Our target is a sigma factor-like helix-turn-helix DNA-binding protein from Bacteroidota, or possibly one domain of it.

Here is its sequence: MLVLFEYLNPKERAAYILKEGFDYSHAEIAELLEISTENSRQLLSRANKQLKDSKYSSYSPHLGHSFETVGRYQKALAQADIVELQNLLVDDIKLSADGGTKVQVVSGSEIGKTATATLLVYVQQHFLMGKTFTFQFFNHQPAICFWEHEKLHNCHILQLSEDGLIQEIYSIVDPDTLKNITKLSHI

And here is our starting minibinder, 65 residues long: SLDDLSDEEFERAFRRETRARYREDNEALVRAAKEGDDEILDAFMAFVFAQQAEMREELEERRRR

Predicted complex (target, then binder):
């Protein structure tokens, strides 16, 4: 990942993300990024060539693993896939729920991965179902924010191991803390 | 139905759904591109990798049906 970003400028990276992640046309990308349509095509051609290089995967595995793990986590959570959730967690996974004055902590080493994954699915089904969500970064940590209309309802901040597994899930439900997070987010 | 789509049509539909769901995040992406914010751009790159992996898994599941 770092090697890729040394060879691609920020607009080249943004063009790739918009096209390959979000199905923007080259004309739309050109308008958004204030570049030509042909430049957008050239950016994508260069980026695709670099991303096919297996050496890139070797150089920046932790960054790619971060968002791959977060995407798999969200999908497994939404699908109530307890087995996939277990595969994403370390054995001593720590769950923290911050309600303001109290932080409740659950340790996977005490109850096991299966019980931990079951708890995550229970929370999804009873408190998070039907909400929209966004992916964000808070202080270099990937996060999933859950929205009820335009109000931030809950946030799961993920700490990943060197191997790309989830070491800790910090769930923020305290309204005051969520308001401060919203002020710090530039989205 | 998404089950009746070709692989290419499914991929496009998948990306369009992602675009609609995360529309507000794209403003942050455009700002990061103009300001040269490598950390935010790295976050979005990894998000795209995760979405592509999910999409490929869904395509494989469709072919097994």
């Amino acid at each position: 990942m770092l090697v890729l970003f040394e060879y691609l400028n920020p607009k080249e990276r943004a063009a790739y993300i918009l096209k390959e992640g979000f199905d923007y046309s080259h004309a739309e990308i050109a308008e958004l990024l204030e570049i030509s349509t042909e430049n957008s095509r050239q950016l994508l051609s260069r980026a695709n060539k670099q991303l096919k290089d297996s050496k890139y995967s070797s150089y920046s595995p932790h960054l790619g693993h971060s968002f791959e793990t977060v995407g798999r986590y969200q999908k497994a959570l939404a699908q109530a896939d307890i087995v996939e959730l277990q595969n994403l967690l370390v054995d001593d996974i720590k769950l923290s729920a911050d309600g303001g004055t109290k932080v409740q902590v659950v340790s996977g080493s005490e109850i096991g991965k299966t019980a931990t994954a079951t708890l995550l699915v229970y929370v999804q089904q009873h408190f998070l179902m039907g909400k929209t969500f966004t992916f964000q970064f808070f202080n270099h940590q990937p996060a999933i924010c859950f929205w009820e209309h335009e109000k931030l309802h809950n946030c799961h901040i993920l700490q990943l191991s060197e191997d790309g597994l989830i070491q800790e899930i910090y769930s923020i439900v305290d309204p005051d803390t969520l308001k401060n997070i919203t002020k710090l987010s530039h989205i | 139905s998404l089950d009746d789509l070709s692989d290419e049509e499914f991929e496009r539909a998948f990306r369009r759904e992602t675009r609609a769901r995360y529309r507000e995040d794209n403003e942050a992406l455009v700002r990061a591109a103009k300001e040269g914010d490598d950390e935010i751009l790295d976050a979005f790159m990894a998000f795209v990798f995760a979405q592509q992996a999910e999409m490929r898994e869904e395509l494989e599941e469709r072919r097994r049906r």

The site is largely helical. The target's Ile17, Leu18, Phe22 and Tyr24 offer a greasy surface, alongside the charged Arg13, Glu20, Asp23 and Glu28 and a strand running from Thr134 to Phe138. Our binder meets it with two helices.

Each variant edits the current lead, the best binder so far. All the structures and outcomes we discuss are computed predictions, untested by experiment.

## Variant 1: Arg21 to Lys

We begin in the binder's first helix, where Arg21, which has no lasting target contact, becomes lysine. Predicted affinity holds level. The binder shifts, but lysine finds no partner either, and we keep the starting design.

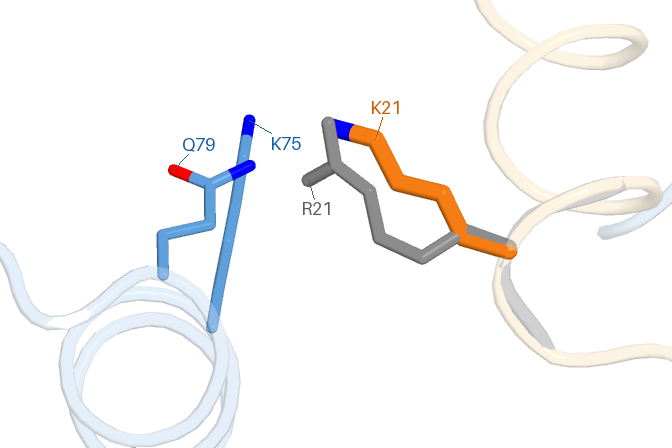
Arg21 to Lys with target Lys75 and Gln79; in close-ups, old side chains are gray, new ones orange and target residues blue. These views use one predicted model apiece and draw its polar contacts as dashes; the text goes by what most predictions agree on, which may be fewer bonds.

## Variant 2: Tyr22 to Phe, Phe47 to Leu

The binder's Tyr22 grazes the target's Phe22, while Phe47, on helix two, rests against it. This variant ranks about the same. The new phenylalanine settles against that ring while leucine only brushes it, so perhaps gain and loss cancel.

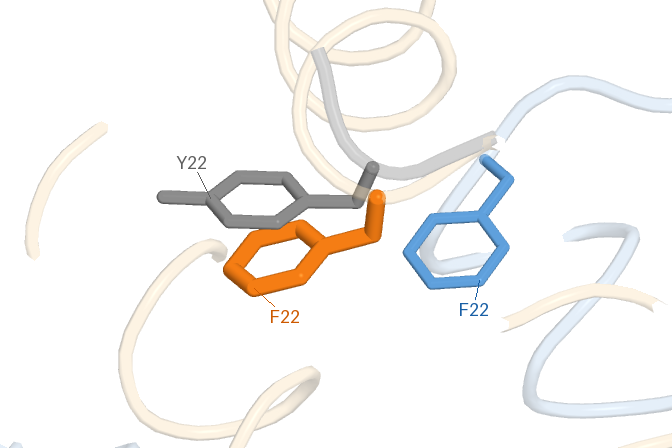
Binder Tyr22 to Phe, with the target's Phe22.

## Variant 3: Arg19 to Leu, Tyr22 to Val

Now Tyr22 changes along with Arg19, which lies against target Phe22 and Tyr24 and forms a salt bridge with Glu28. Predicted affinity falls. No reliable pose emerges, so contacts cannot tell us which edit matters.

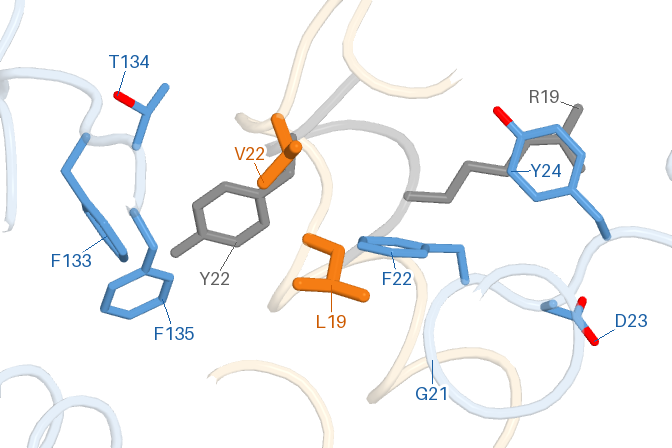
Arg19 to Leu and Tyr22 to Val on the earlier pose, with target Phe22 and Tyr24.

## Variant 4: Arg31 to Gln

Arg31, in helix one, has no steady partner on the target. Removing its charge leaves the ranking essentially unchanged. Glutamine also stays free, and the contacts lost elsewhere as the binder shifts seem to cost little.

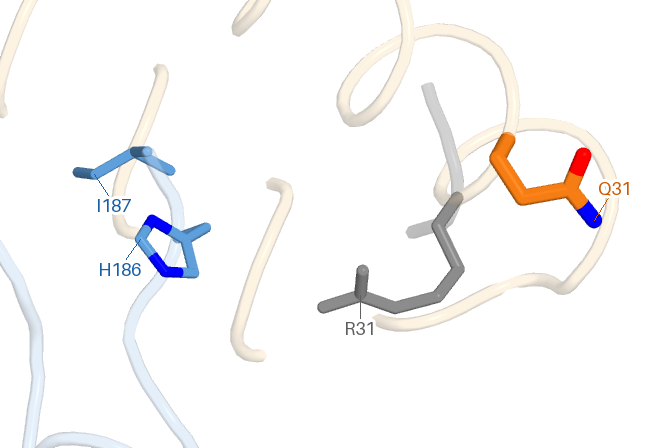
Arg31 to Gln, with target His186 and Ile187.

## Variant 5: Glu24 to Lys, Met45 to Leu

The binder's Glu24 is unengaged, whereas Met45, in helix two, nestles among target Phe5, Tyr16, Ile17 and Leu51. We get a comparable predicted binder. Lysine stays free and leucine keeps all those partners but Leu51, suggesting another aliphatic chain can serve here.

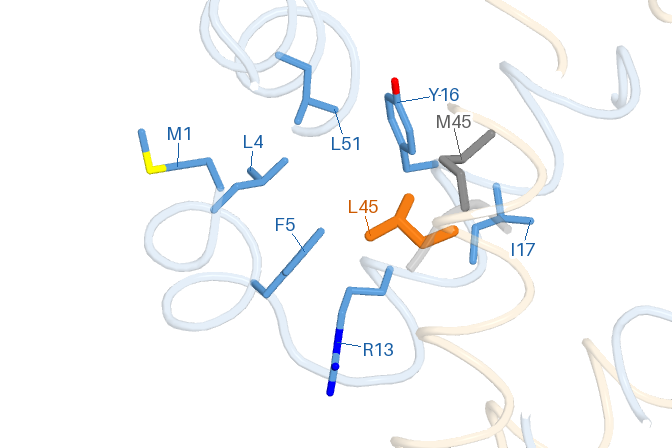
Met45 to Leu, with target Phe5, Tyr16, Ile17 and Leu51.

## Variant 6: Gly36 to Met, Val48 to Tyr

Gly36, in the binder's loop, skims target Pro10; Val48, in helix two, sits against target Ile17 and Gly21. Predicted affinity falls sharply, with no dependable pose. Tyrosine may be too bulky, or the loop may need glycine's flexibility; we cannot separate these.

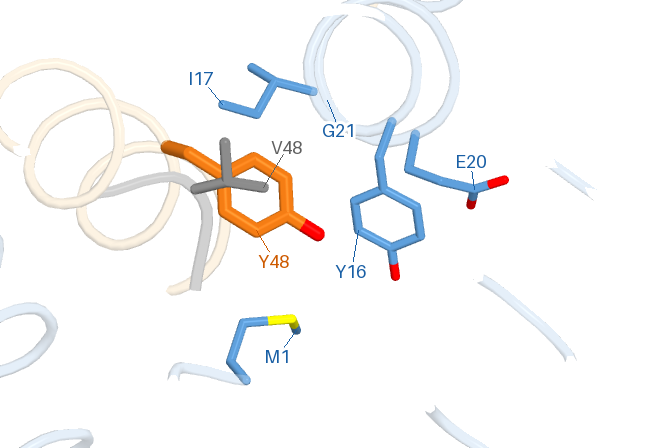
Val48 to Tyr, with target Ile17 and Gly21.

## Variant 7: Asn26 to Ile

Asn26, in helix one, hydrogen-bonds to the target's Tyr24. With isoleucine there, the design ranks higher and becomes the current lead. In a shifted pose, the new side chain meets target Leu18, Phe22 and Tyr24. Covering this greasy patch is probably worth more than the hydrogen bond.

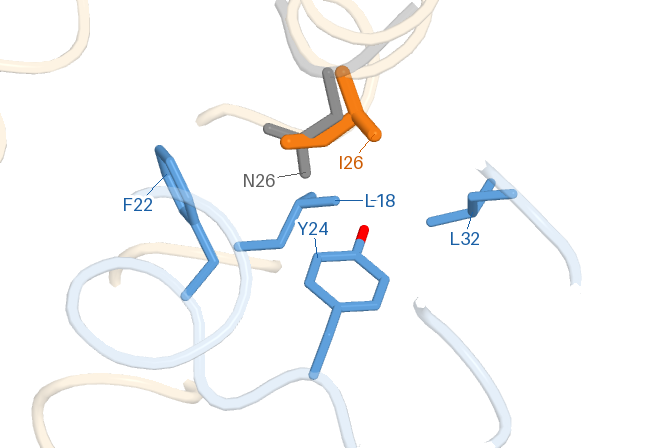
Asn26 to Ile, with target Leu18, Phe22 and Tyr24.

## Variant 8: Leu41 to Glu, Asp42 to Arg

In helix two, Leu41 touches target Pro10 and Arg13, and Asp42 pairs with that arginine. The result is a poorer predicted binder. Glu41 takes over the salt bridge, while Arg42 keeps only target Phe5. Placing a positive charge near Arg13, or losing leucine's nonpolar surface, could be responsible.

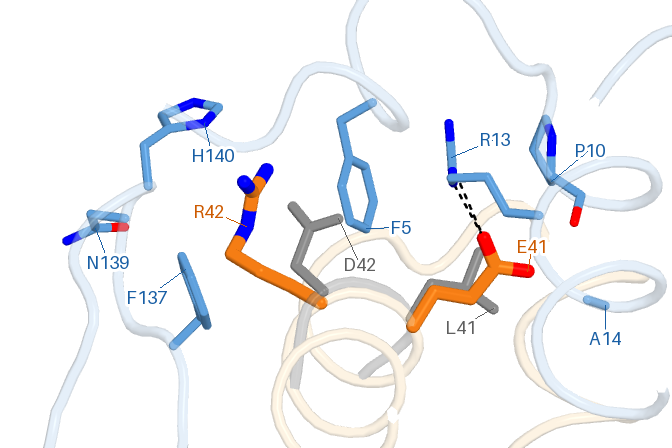
Leu41 to Glu and Asp42 to Arg, with target Phe5, Pro10 and Arg13.

## Variant 9: Thr18 to Leu

Back in helix one, Thr18 leans on the target's Phe22. Predicted affinity hardly moves, and the current lead stays. Leucine leans on the same ring, and contacts gained and lost elsewhere apparently balance.

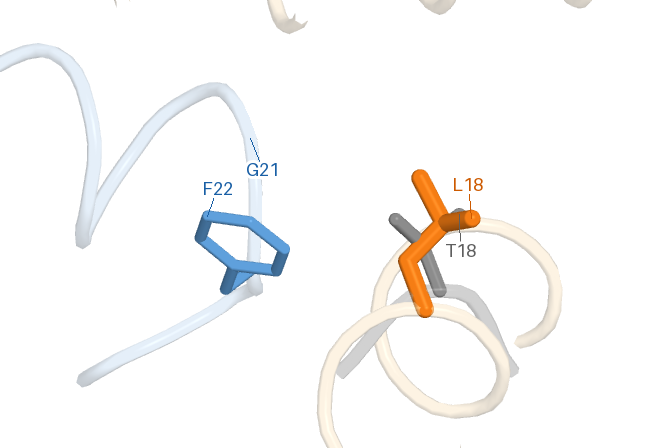
Thr18 to Leu, with target Gly21 and Phe22.

## Variant 10: Arg19 to His

Here Arg19, the binder's partner for target Glu28, changes alone. The variant ranks far lower. Histidine still touches target Phe22 and Tyr24, even hydrogen-bonding to the latter, but the salt bridge is gone. It is probably too short, and mostly uncharged.

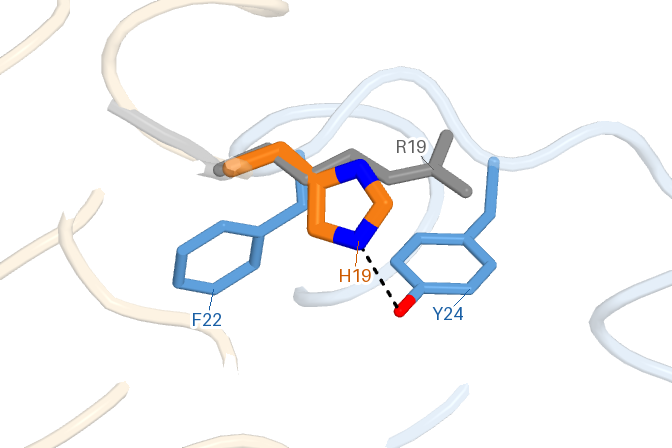
Arg19 to His, with target Phe22 and Tyr24.

## Variant 11: Arg19 to Phe

The same arginine, lying across target Phe22 and Tyr24, now becomes phenylalanine. Predicted affinity falls steeply. Both rings remain in contact, but target Glu28 loses its partner, again suggesting that packing cannot replace the charge.

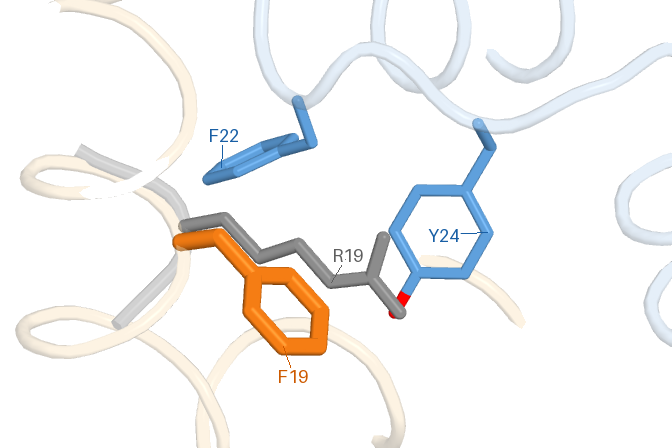
Arg19 to Phe, with target Phe22 and Tyr24.

## Variant 12: Leu29 to Val, Asp42 to Trp

Leu29, in helix one, covers target Ala14, Ile17 and Leu18; the binder's Asp42 pairs with target Arg13. This is a much poorer predicted binder. Valine no longer reaches Leu18, and tryptophan gives up the salt bridge while spreading onto target Leu63, Phe67 and Phe137. Either edit might explain the fall, despite that broader contact.

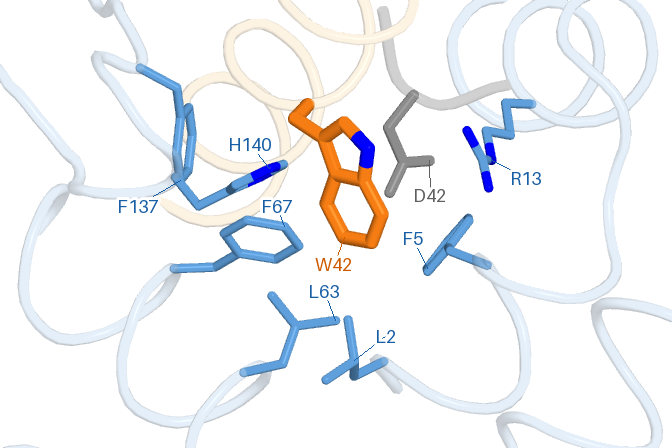
Asp42 to Trp, with target Arg13, Leu63, Phe67 and Phe137.

## Variant 13: Arg15 to Trp, Lys34 to Met

Both helix-one residues form salt bridges: Arg15 with target Glu20, whose backbone it also hydrogen-bonds, and Lys34 with target Glu34. The ranking drops a long way. Tryptophan touches only target Gly21, and methionine rests on target Lys11, Leu33 and Glu34. Losing one or both charge pairs is the likely cause.

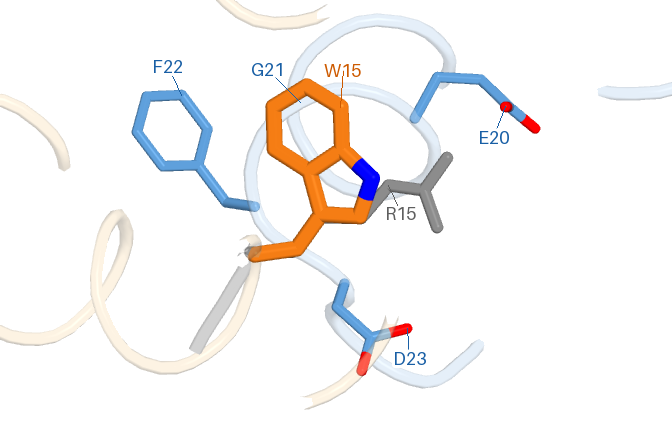
Arg15 to Trp, with target Glu20 through Asp23.

## Variant 14: Arg15 to Val

This time we change only Arg15, which stretches along the target from Glu20 to Asp23. Predicted affinity falls. Valine retains target Phe22 and Asp23 but loses Glu20 entirely, so arginine's reach and charge seem to matter in their own right.

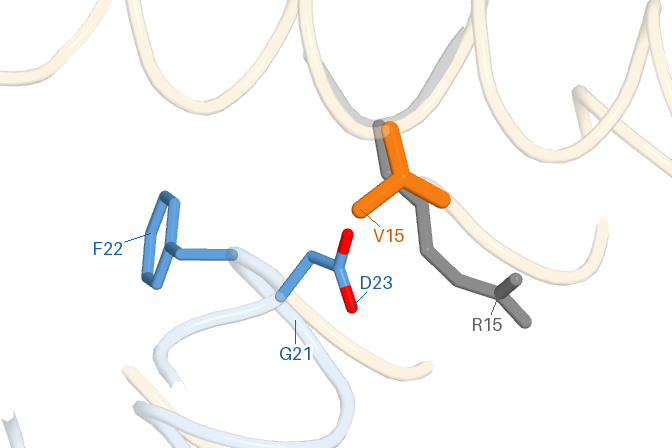
Arg15 to Val, with target Gly21, Phe22 and Asp23.

## Variant 15: Phe44 to Val

From helix two, Phe44 presses against the target's Ile17 and Phe22. With valine, the design ranks far lower and cannot be placed reliably. Plausibly, the small side chain leaves a hollow in the nonpolar heart of the interface.

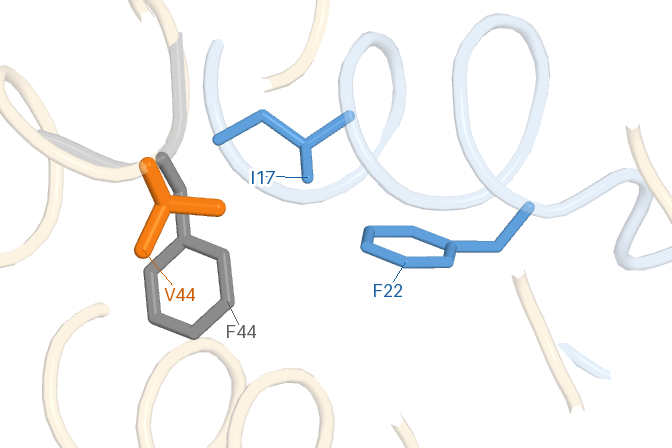
Phe44 to Val on the earlier pose, with target Ile17 and Phe22.

## Variant 16: Arg19 to Val, Phe49 to Tyr

Arg19 bridges to target Glu28, and Phe49, in helix two, touches target Met1, Tyr16 and Leu51. We get a far poorer predicted binder, with no trustworthy pose. Earlier variants make the missing arginine our suspect, though tyrosine's share is unknown.

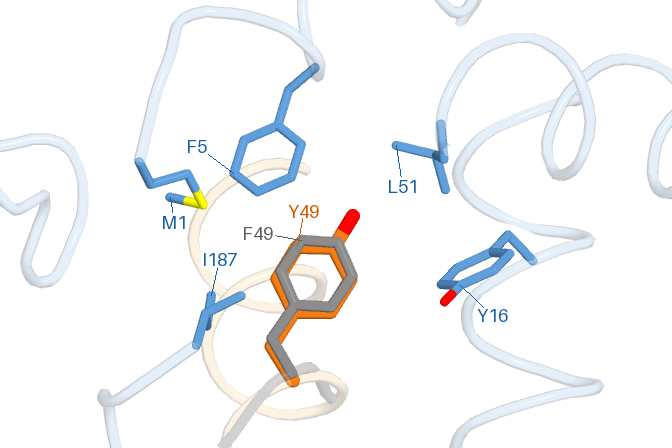
Phe49 to Tyr on the earlier pose, with target Met1, Tyr16 and Leu51.

## Variant 17: Met45 to Tyr

In the current lead, Met45 fits among target Phe5, Arg13, Tyr16 and Ile17. The variant ranks lower. Tyrosine picks up target Leu2 but loses Arg13 and Ile17 as the binder moves. Since leucine is tolerated, this pocket may prefer an aliphatic chain to a large, polar-tipped ring.

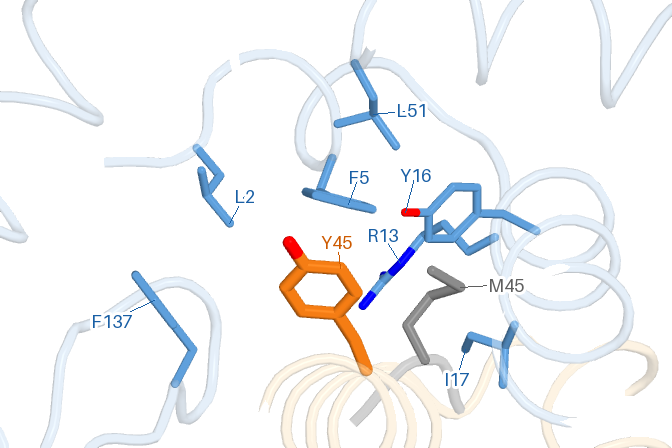
Met45 to Tyr, with target Leu2, Phe5, Tyr16 and Ile17.

## Variant 18: Ala20 to Gly, Phe47 to Asn

Ala20, in helix one, has no regular target contact; Phe47, in helix two, rests on target Phe22. Predicted affinity rises, and both edits are kept. Glycine stays free, while asparagine meets target Thr134 and Phe135 and hydrogen-bonds to the latter's backbone. The binder shifts, bringing its Tyr22 against target Thr134 and Ile187. Engaging the strand may explain the gain, though neither edit is tested alone.

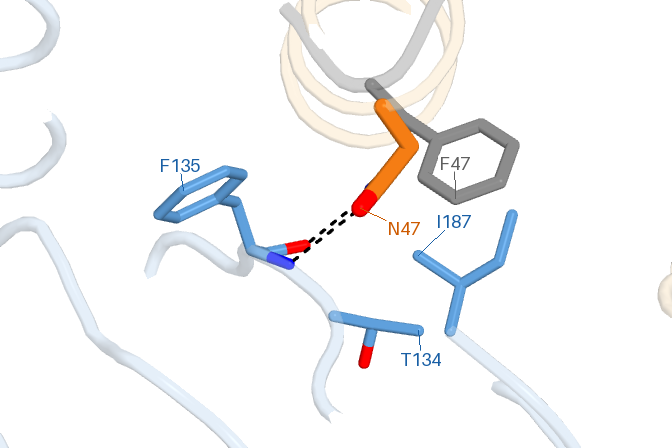
Phe47 to Asn, with target Thr134, Phe135 and Ile187.

## What this target wants

Our best design carries Asn26 to Ile, Ala20 to Gly and Phe47 to Asn. It ranks far above the start, and its interface is confidently predicted.

Here is its sequence: SLDDLSDEEFERAFRRETRGRYREDIEALVRAAKEGDDEILDAFMANVFAQQAEMREELEERRRR

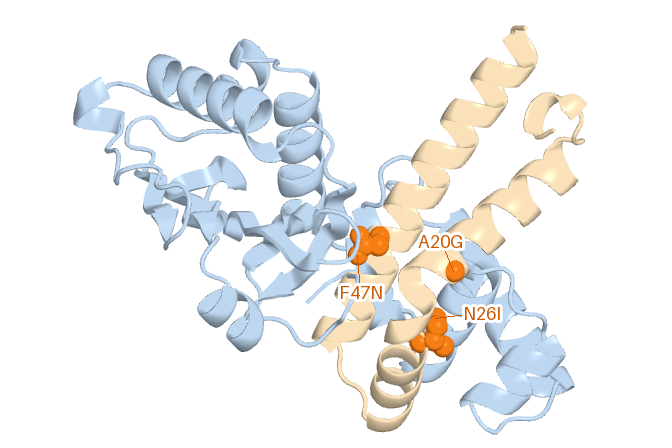
The final complex, with the target pale blue, the binder pale orange and the changed side chains as orange spheres.

So what do the predictions favor? First, long, positive side chains on helix one: Arg15 for target Glu20, and Arg19 for target Glu28. Second, nonpolar cover for the target's Ile17 and Phe22, with isoleucine at binder position 26, a large ring at 44, and methionine or leucine at 45. Third, more tentatively, a small polar side chain at 47 that can hydrogen-bond to the target's strand.

They also lean toward keeping the binder's Leu29, Asp42 and Val48, although these change only in paired edits. And they argue against trading salt bridges for nonpolar bulk, shrinking Phe44, or putting tyrosine at 45.